The target is immunity protein Imm1 from Streptomyces, or possibly one domain of it.

Target sequence: MRTELTDAAIADGTAGTVLQVRLEDWFEVQIITGHTSQCSPRPASPHPSQWDLAASAPVGFAGPYDTLQVGLVPPLSAPEGWPQPLPAHPRQDPYDTSAAIWFGQVPAAQLRELVRAHGGENAHQYPSDEDWAQPYE

Starting nanobody, numbered sequentially along the chain: QVQLQESGGGLVQAGGSLRLSCVASGRAQHTQLWVWFRQAPGKERKFVAAIIISDFVEAESVKGRFTISRDNAKNTVHLQMNSLKPEDTAVYYCHSMRQPPPMGYWGKGTQVTVSS

The predicted pose of the binder on its target:
């Protein structure tokens, strides 16, 4: 059972970038940590503004995280005991039927449990950015 | 705005064949990951087959019977379904994902009904 991406996100964070994780049953979970995310500890913004969330760790904090912000791509749904979902983005495209439903402050243990319940991480993850740039055959 | 459109479903006798197509438009073009799922009445949506760049994978229950392929020039993915069984009866959904940014699309589904 593969858990390497999930383990790295918990230990080292995602540095404000959404990490897409394909599960063994081909459903998808998304994970994010950073100064704009609902995670604990939350790193401080390197460029403070009035819109910053309260920080509980210094600028550059990478991990480990006790809680993470987690997106569940439909029809994947939250297990019992998960936090309430975050509000949907108001400009979401109504025809984008795969937009993740986001949950804040998800305990790392609950994220691991979800990943394991779906058989762990798929061997086939998204290609690198360089692979996306390749011409079609 | 429709991003994915499935076609090719219908009624077929057991042992027969169908070819499903999924055409991507707009933002769904140039995706590298395509997945077929299916949902039988009263069941959860389940993986059928996927194609990633040049590799493909099929679910164990359809191995050797279904083949996924793509035509990048037409932004189209196909599911060739052979030796169909009544248990293959389901709505078949096309799913594609792009990155970056992470965005995904589902089609509305196409019904496949296999009679005995």
């Amino acid at each position: 059972m593969r858990t390497e991406l999930t383990d790295a996100a918990i230990a080292d964070g995602t540095a404000g970038t959404v990490l897409q994780v394909r599960l063994e049953d081909w459903f998808e979970v998304q994970i994010i940590t950073g100064h704009t995310s609902q995670c604990s500890p939350r790193p401080a913004s390197p460029h403070p503004s009035q819109w910053d969330l309260a920080a509980s760790a210094p600028v550059g904090f990478a991990g480990p995280y006790d809680t993470l912000q987690v997106g569940l791509v439909p029809p994947l749904s939250a297990p019992e005991g998960w936090p309430q979902p975050l509000p949907a983005h108001p400009r979401q495209d109504p025809y984008d039927t795969s937009a993740a439903i986001w949950f804040g402050q998800v305990p790392a243990a609950q994220l691991r449990e979800l990943v394991r319940a779906h058989g762990g991480e798929n061997a086939h993850q998204y290609p690198s950015d360089e692979d996306w740039a390749q011409p079609y055959e | 705005q429709v991003q994915l459109q499935e076609s090719g479903g219908g009624l077929v006798q057991a042992g027969g064949s169908l070819r499903l197509s999924c055409v991507a438009s707009g933002r769904a073009q140039h995706t590298q990951l395509w997945v077929w799922f299916r949902q039988a009445p009263g069941k959860e949506r389940k993986f059928v087959a996927a194609i990633i760049i040049s590799d493909f994978v099929e679910a164990e229950s359809v191995k050797g019977r279904f083949t996924i392929s793509r035509d990048n020039a037409k932004n189209t993915v196909h599911l060739q379904m052979n030796s169909l069984k009544p248990e293959d009866t389901a709505v078949y959904y096309c799913h594609s994902m792009r990155q970056p940014p992470p965005m995904g699309y589902w089609g509305k589904g196409t019904q496949v009904t296999v009679s005995s």

All structures and binding outcomes here were predicted by computation, and none was measured.

## Variant 1

D55K, F56T, M97N and Q99Y together were predicted to favor binding to Imm1. In CDR3, Met97 had packed against target Tyr126. Asn97 kept that packing and added hydrogen bonds to target Glu28 and Tyr126. Tyr99, like the glutamine before it, lay against target Gln20 and Tyr126, but it lost Trp132 and hydrogen-bonded to the Val18 backbone instead of Gln20.

In CDR2, Lys55 only grazed target His124, and position 56 still had no lasting contact. Binder Leu33 lost its packing on target Tyr126. The new hydrogen bonds plausibly helped, though no substitution was tested alone. All four were carried forward in the incumbent, the best design so far.

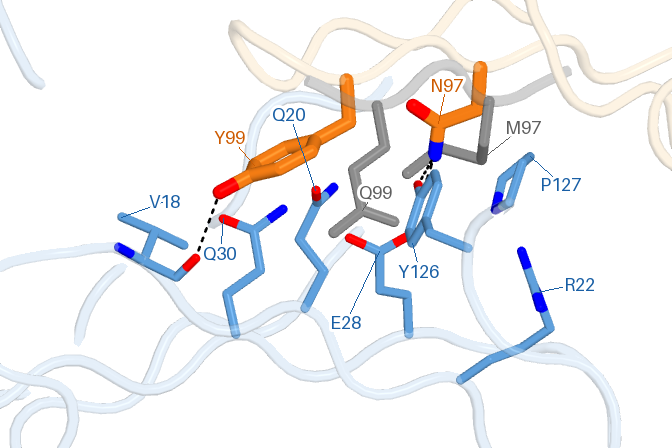
Q99Y and M97N near target Val18, Gln20, Glu28 and Tyr126, with old side chains gray, new ones orange and target residues blue. Throughout, dashed lines are the polar contacts of just the one model drawn; the discussion ignores those that don't recur across predictions.

## Variant 2

The variant with I53R, K55N, P102R and G104H behaved in the prediction as a severely compromised binder. It had no reliable placement on the target. In the incumbent, Ile53 packed against target Pro127, Asp131, Trp132 and Tyr136, Pro102 rested on Gln20, and Lys55 contributed little. The Gly104 backbone hydrogen-bonded to target Asp96, Thr97 and Ser98. A side chain there may have crowded this close pairing, though the other substitutions could equally be responsible.

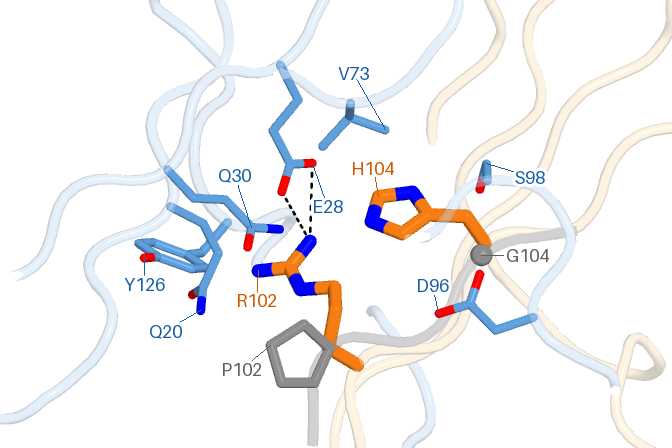
G104H and P102R with target Gln20, Asp96 and Ser98.

## Variant 3

S54W was evaluated next, and the result was a far looser predicted binder than the incumbent. Ser54 in CDR2 had hydrogen-bonded to target Gln134 and sat against Glu137. With tryptophan, no dependable complex emerged. A bulky ring probably could not fit where the small hydroxyl group had reached this polar patch.

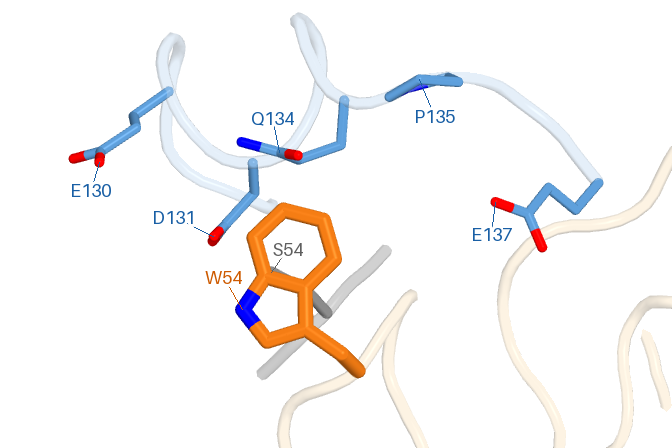
S54W beside target Gln134 and Glu137.

## Variant 4

Q32S and I52S, applied to the incumbent, yielded a looser binder in the model. Gln32 in CDR1 had packed on target Trp132, which serine hardly reached. Ile52 in CDR2 had contacted target Trp26, His124 and Pro127, whereas Ser52 instead hydrogen-bonded to Asp131.

Binder Ser54 also bonded to Asp131, and His30 gained packing on target Tyr136, but Ile53 lost target Pro127. The added contacts apparently did not make up for the lost packing against rings.

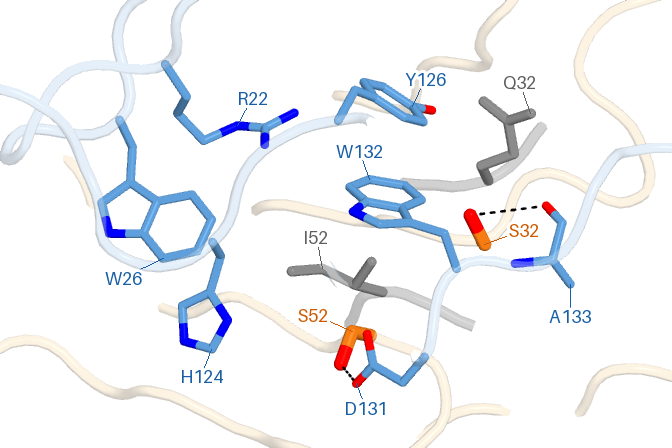
I52S and Q32S with target Trp26, His124, Asp131 and Trp132.

## Variant 5

The computed effect of I53L, S54P, Y99K and P102E was strongly unfavorable. No credible binding arrangement remained. The substitutions reshaped Ile53, removed the Ser54 hydroxyl that bonded to target Gln134, and put charges where Tyr99 and Pro102 had packed on target Gln20. With CDR2 and CDR3 both disturbed, the cause could not be assigned.

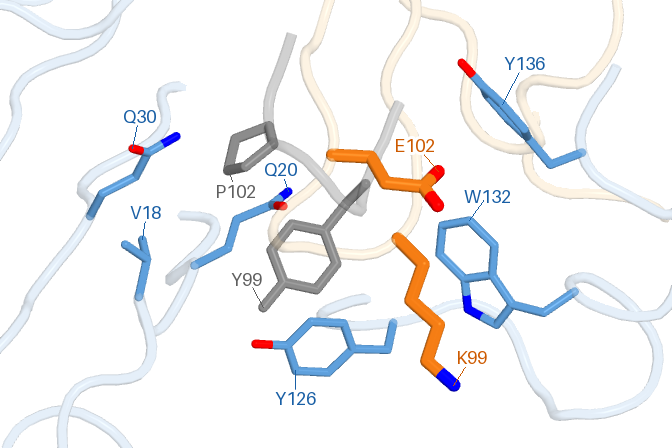
Y99K and P102E near target Val18, Gln20 and Tyr126.

## Variant 6

The variant carrying I52T, K55R, Y99G and P102A behaved as a badly compromised binder in the model. Its position on Imm1 was uncertain. Lys55 to arginine conserved the charge, but threonine made the Ile52 contact with target Trp26 more polar, and glycine removed the Tyr99 ring from target Gln20 and Tyr126. Alanine also trimmed Pro102. The combined loss of packing was a likely explanation.

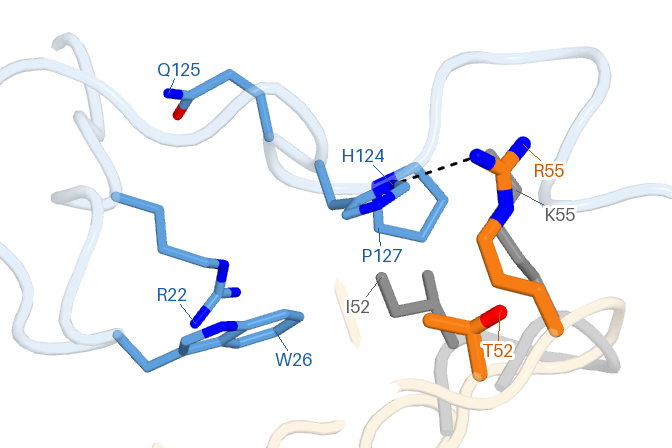
I52T and K55R near target Trp26, His124 and Pro127.

## Variant 7

With I53G and R98N under evaluation, the predicted binder was looser than the incumbent. Gly53 merely brushed target Asp131, giving up the isoleucine's packing on Pro127, Trp132 and Tyr136. In CDR3, Arg98 had held no persistent contact, and Asn98 only skimmed target Gln20. Binder Gly104 also lost its backbone pairing with target Thr97. Emptying the largely hydrophobic site at position 53 seemed the likelier cost, although it was not isolated.

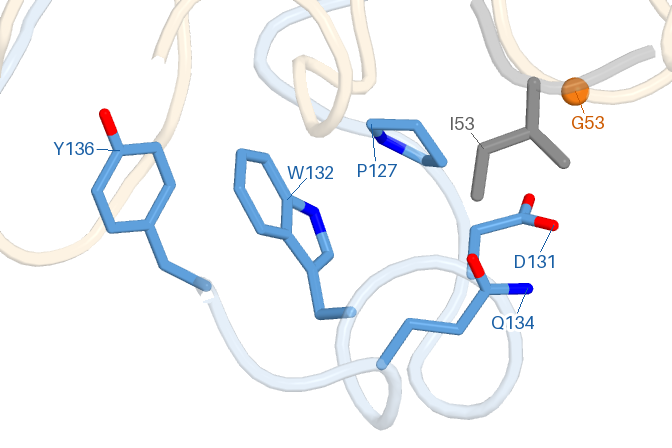
I53G with target Pro127, Asp131, Trp132 and Tyr136.

## Variant 8

Y105H yielded a binder expected to hold Imm1 more loosely. Tyr105 in CDR3 had packed on target Tyr95 and Asp96, while histidine only lightly touched Tyr95, Thr97 and Ser98. Binder Tyr99 shifted its packing from target Gln20 to Trp132, and Gln32 gained target Tyr136. The smaller, more polar ring probably covered the surface less well.

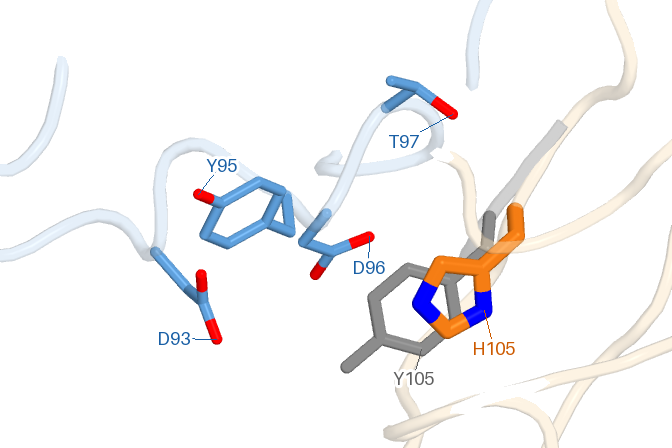
Y105H beside target Tyr95, Asp96 and Thr97.

## Variant 9

A50L with S54D was predicted to be highly unfavorable. The model could not settle on a complex. Ala50 in CDR2 had packed on target Trp26, where leucine may have been too large. Aspartate at position 54 introduced a negative charge where serine had touched target Glu137, so repulsion was also possible.

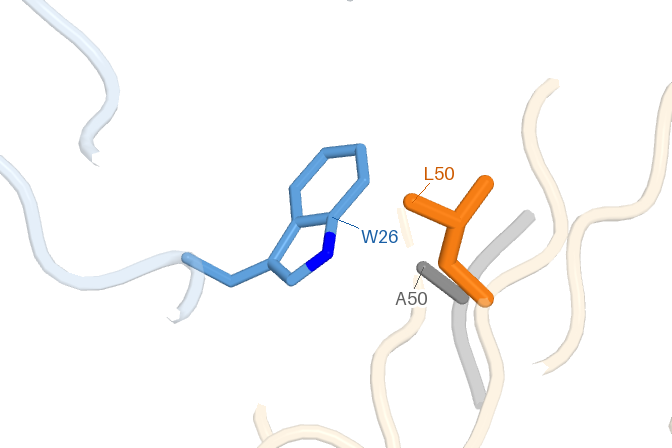
A50L beside target Trp26.

## Variant 10

The I52T and Y99H variant behaved as a greatly compromised binder in the calculation. It found no trustworthy docking position. Threonine again replaced the isoleucine against target Trp26, His124 and Pro127. Histidine kept a ring at position 99 but lacked the tyrosine's reach and hydroxyl, probably needed to bond with the target Val18 backbone. Either change, or both, could have mattered.

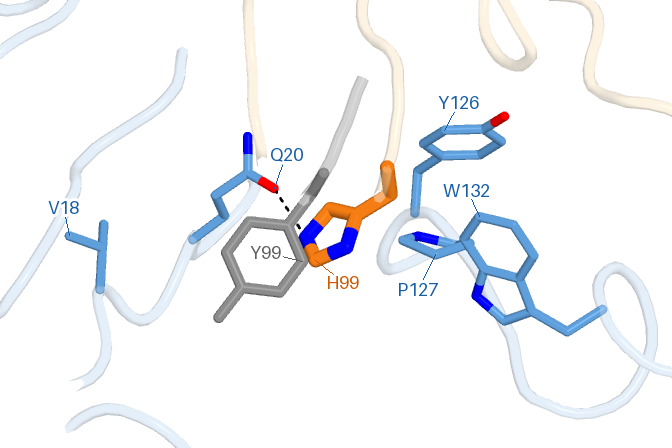
Y99H near target Val18, Gln20 and Tyr126.

## Variant 11

R27L was tested alone and gave a looser predicted binder than the incumbent. Arg27 in CDR1 had packed against target Asp93 and formed a salt bridge with it. Leucine made only marginal contact and could not pair with the carboxylate, which suggested that this site rewarded positive charge.

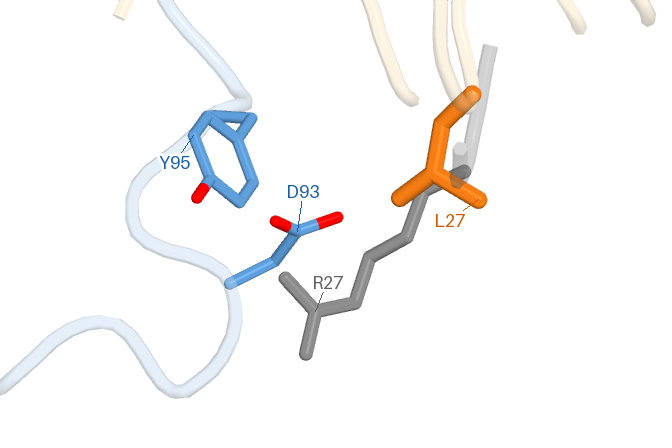
R27L with target Asp93 and Tyr95.

## Variant 12

A50M and H95L together yielded a much looser binder in the prediction. No convincing complex was obtained. His95, at the base of CDR3, had only a faint contact with target Ser98, whereas Ala50 sat against target Trp26. As with leucine earlier, a larger residue at position 50 may have crowded the tryptophan, but neither enlargement was tried alone.

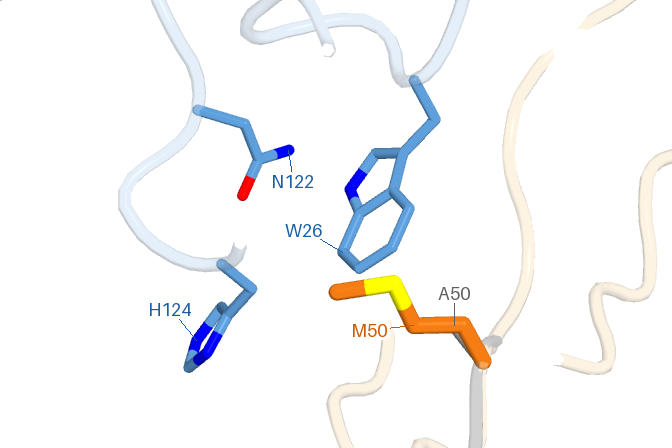
A50M near target Trp26 and His124, with the variant laid onto the earlier design's pose.

## Variant 13

Y105D had a strongly unfavorable predicted effect. The nanobody no longer had a well-defined position on the target. Aspartate removed the ring that packed on target Tyr95 and Asp96 and brought negative charge near Asp93 and Asp96. Repulsion on top of lost packing would explain why it fared worse than histidine.

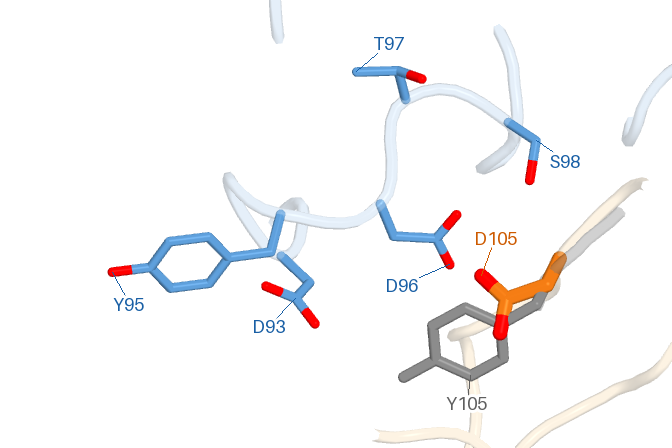
Y105D near target Asp93, Tyr95 and Asp96.

## Variant 14

The variant with I53K, S54H, Y99T and P102K behaved as a heavily compromised binder when modelled. Its binding arrangement was unresolved. Lysine replaced the hydrophobic Ile53 against target Trp132 and Tyr136, and histidine enlarged Ser54 beside target Gln134. Tyr99 and Pro102 both gave up the rings that had met target Gln20. These effects could not be separated.

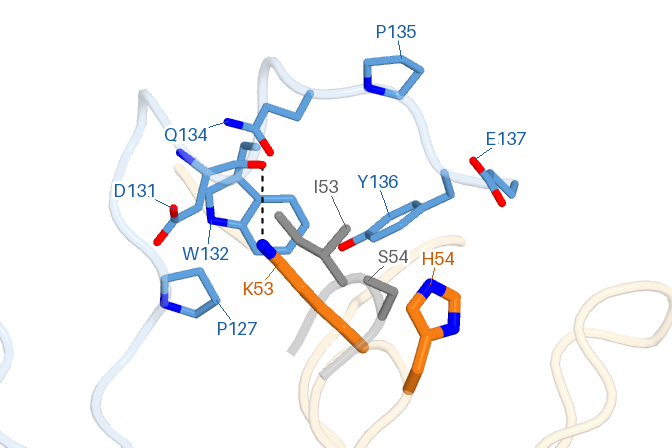
I53K and S54H near target Trp132, Gln134, Tyr136 and Glu137.

## Variant 15

When P101L was evaluated, the result was a tighter predicted binder than the incumbent. Pro101 in CDR3 had no stable target contact, and leucine scarcely touched target Gln20, so direct contact explained little. Nearby, binder Tyr99 gained hydrogen bonds to target Arg22 and the Gln125 backbone, along with packing on Pro127. Removing a rigid proline may have let the loop seat Tyr99 better. This variant became the incumbent.

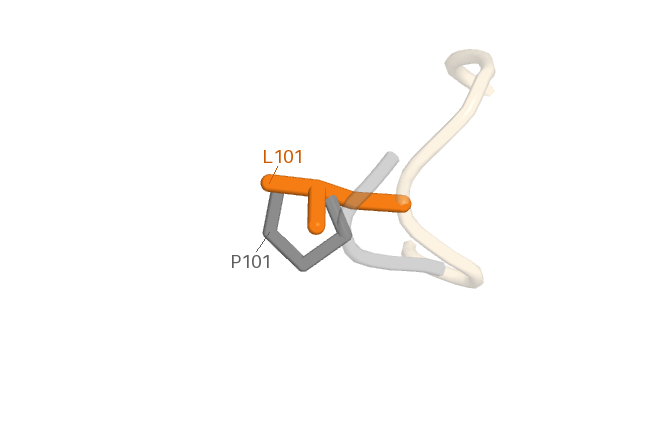
P101L, with no target residue close enough to be drawn.

## Variant 16

L33D and M103Y, applied to the new incumbent, yielded a tighter binder in the model. Leu33 in CDR1 had only grazed target Arg22 and Trp26, whereas Asp33 formed a salt bridge with Arg22 and packed on Tyr126. Met103 in CDR3 had just skimmed target Asp93 and Asp96. Tyr103 packed on both and hydrogen-bonded to Gln92.

Binder Gln1 gained packing on target Tyr95, and His95 bonded to target Ser98. Binder Lys55, Asn72 and Asn97 lost their respective interactions with target Asp131, Tyr136 and Glu28. Both substitutions turned marginal contacts into complementary ones, so either could have helped, and both were kept.

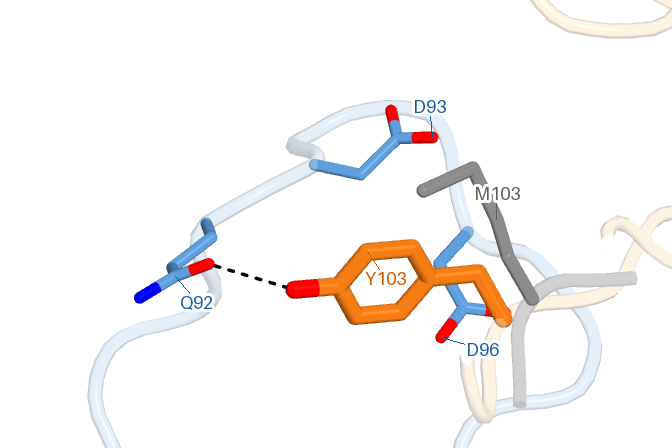
M103Y with target Gln92, Asp93 and Asp96.

## The resulting design

Variant 16 was the best overall, carrying L33D, D55K, F56T, M97N, Q99Y, P101L and M103Y. It was predicted to bind far better than the starting nanobody, with a confidently modelled interface.

Final sequence: QVQLQESGGGLVQAGGSLRLSCVASGRAQHTQDWVWFRQAPGKERKFVAAIIISKTVEAESVKGRFTISRDNAKNTVHLQMNSLKPEDTAVYYCHSNRYPLPYGYWGKGTQVTVSS

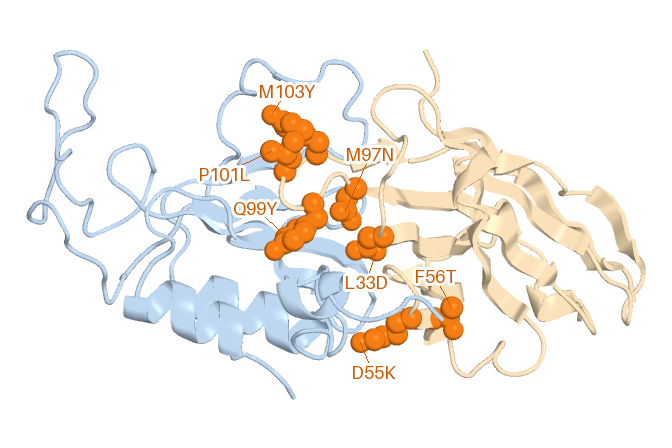
The final complex, with the target pale blue, the binder pale orange and side chains that differ from the start as orange spheres.

## What Imm1 wants from a binder

The predictions favored a hydrophobic surround for target Trp26, supplied by binder Val35, Phe37, Phe47, Ala50, Ile52 and Val57. Binder Ile53 covered target Pro127, Trp132 and Tyr136, while Tyr99 packed on target Gln20, Tyr126 and Pro127. Leucine was preferred to proline at binder position 101.

Along target residues 92 to 98, the models favored tyrosines at binder positions 103 and 105, with backbone hydrogen bonds from Gly104 and framework Trp106. They also favored matched charges: binder Arg27 at target Asp93, which Arg98 also reached in the final design, and binder Asp33 at target Arg22.

Single substitutions argued against bulk at binder position 54, loss of the positive charge at 27, and a smaller or acidic residue at 105. Less certainly, because the evidence came from combinations, the predictions disfavored enlarging Ala50 or Gly104 and replacing Ile52, Ile53, Tyr99 or Pro102.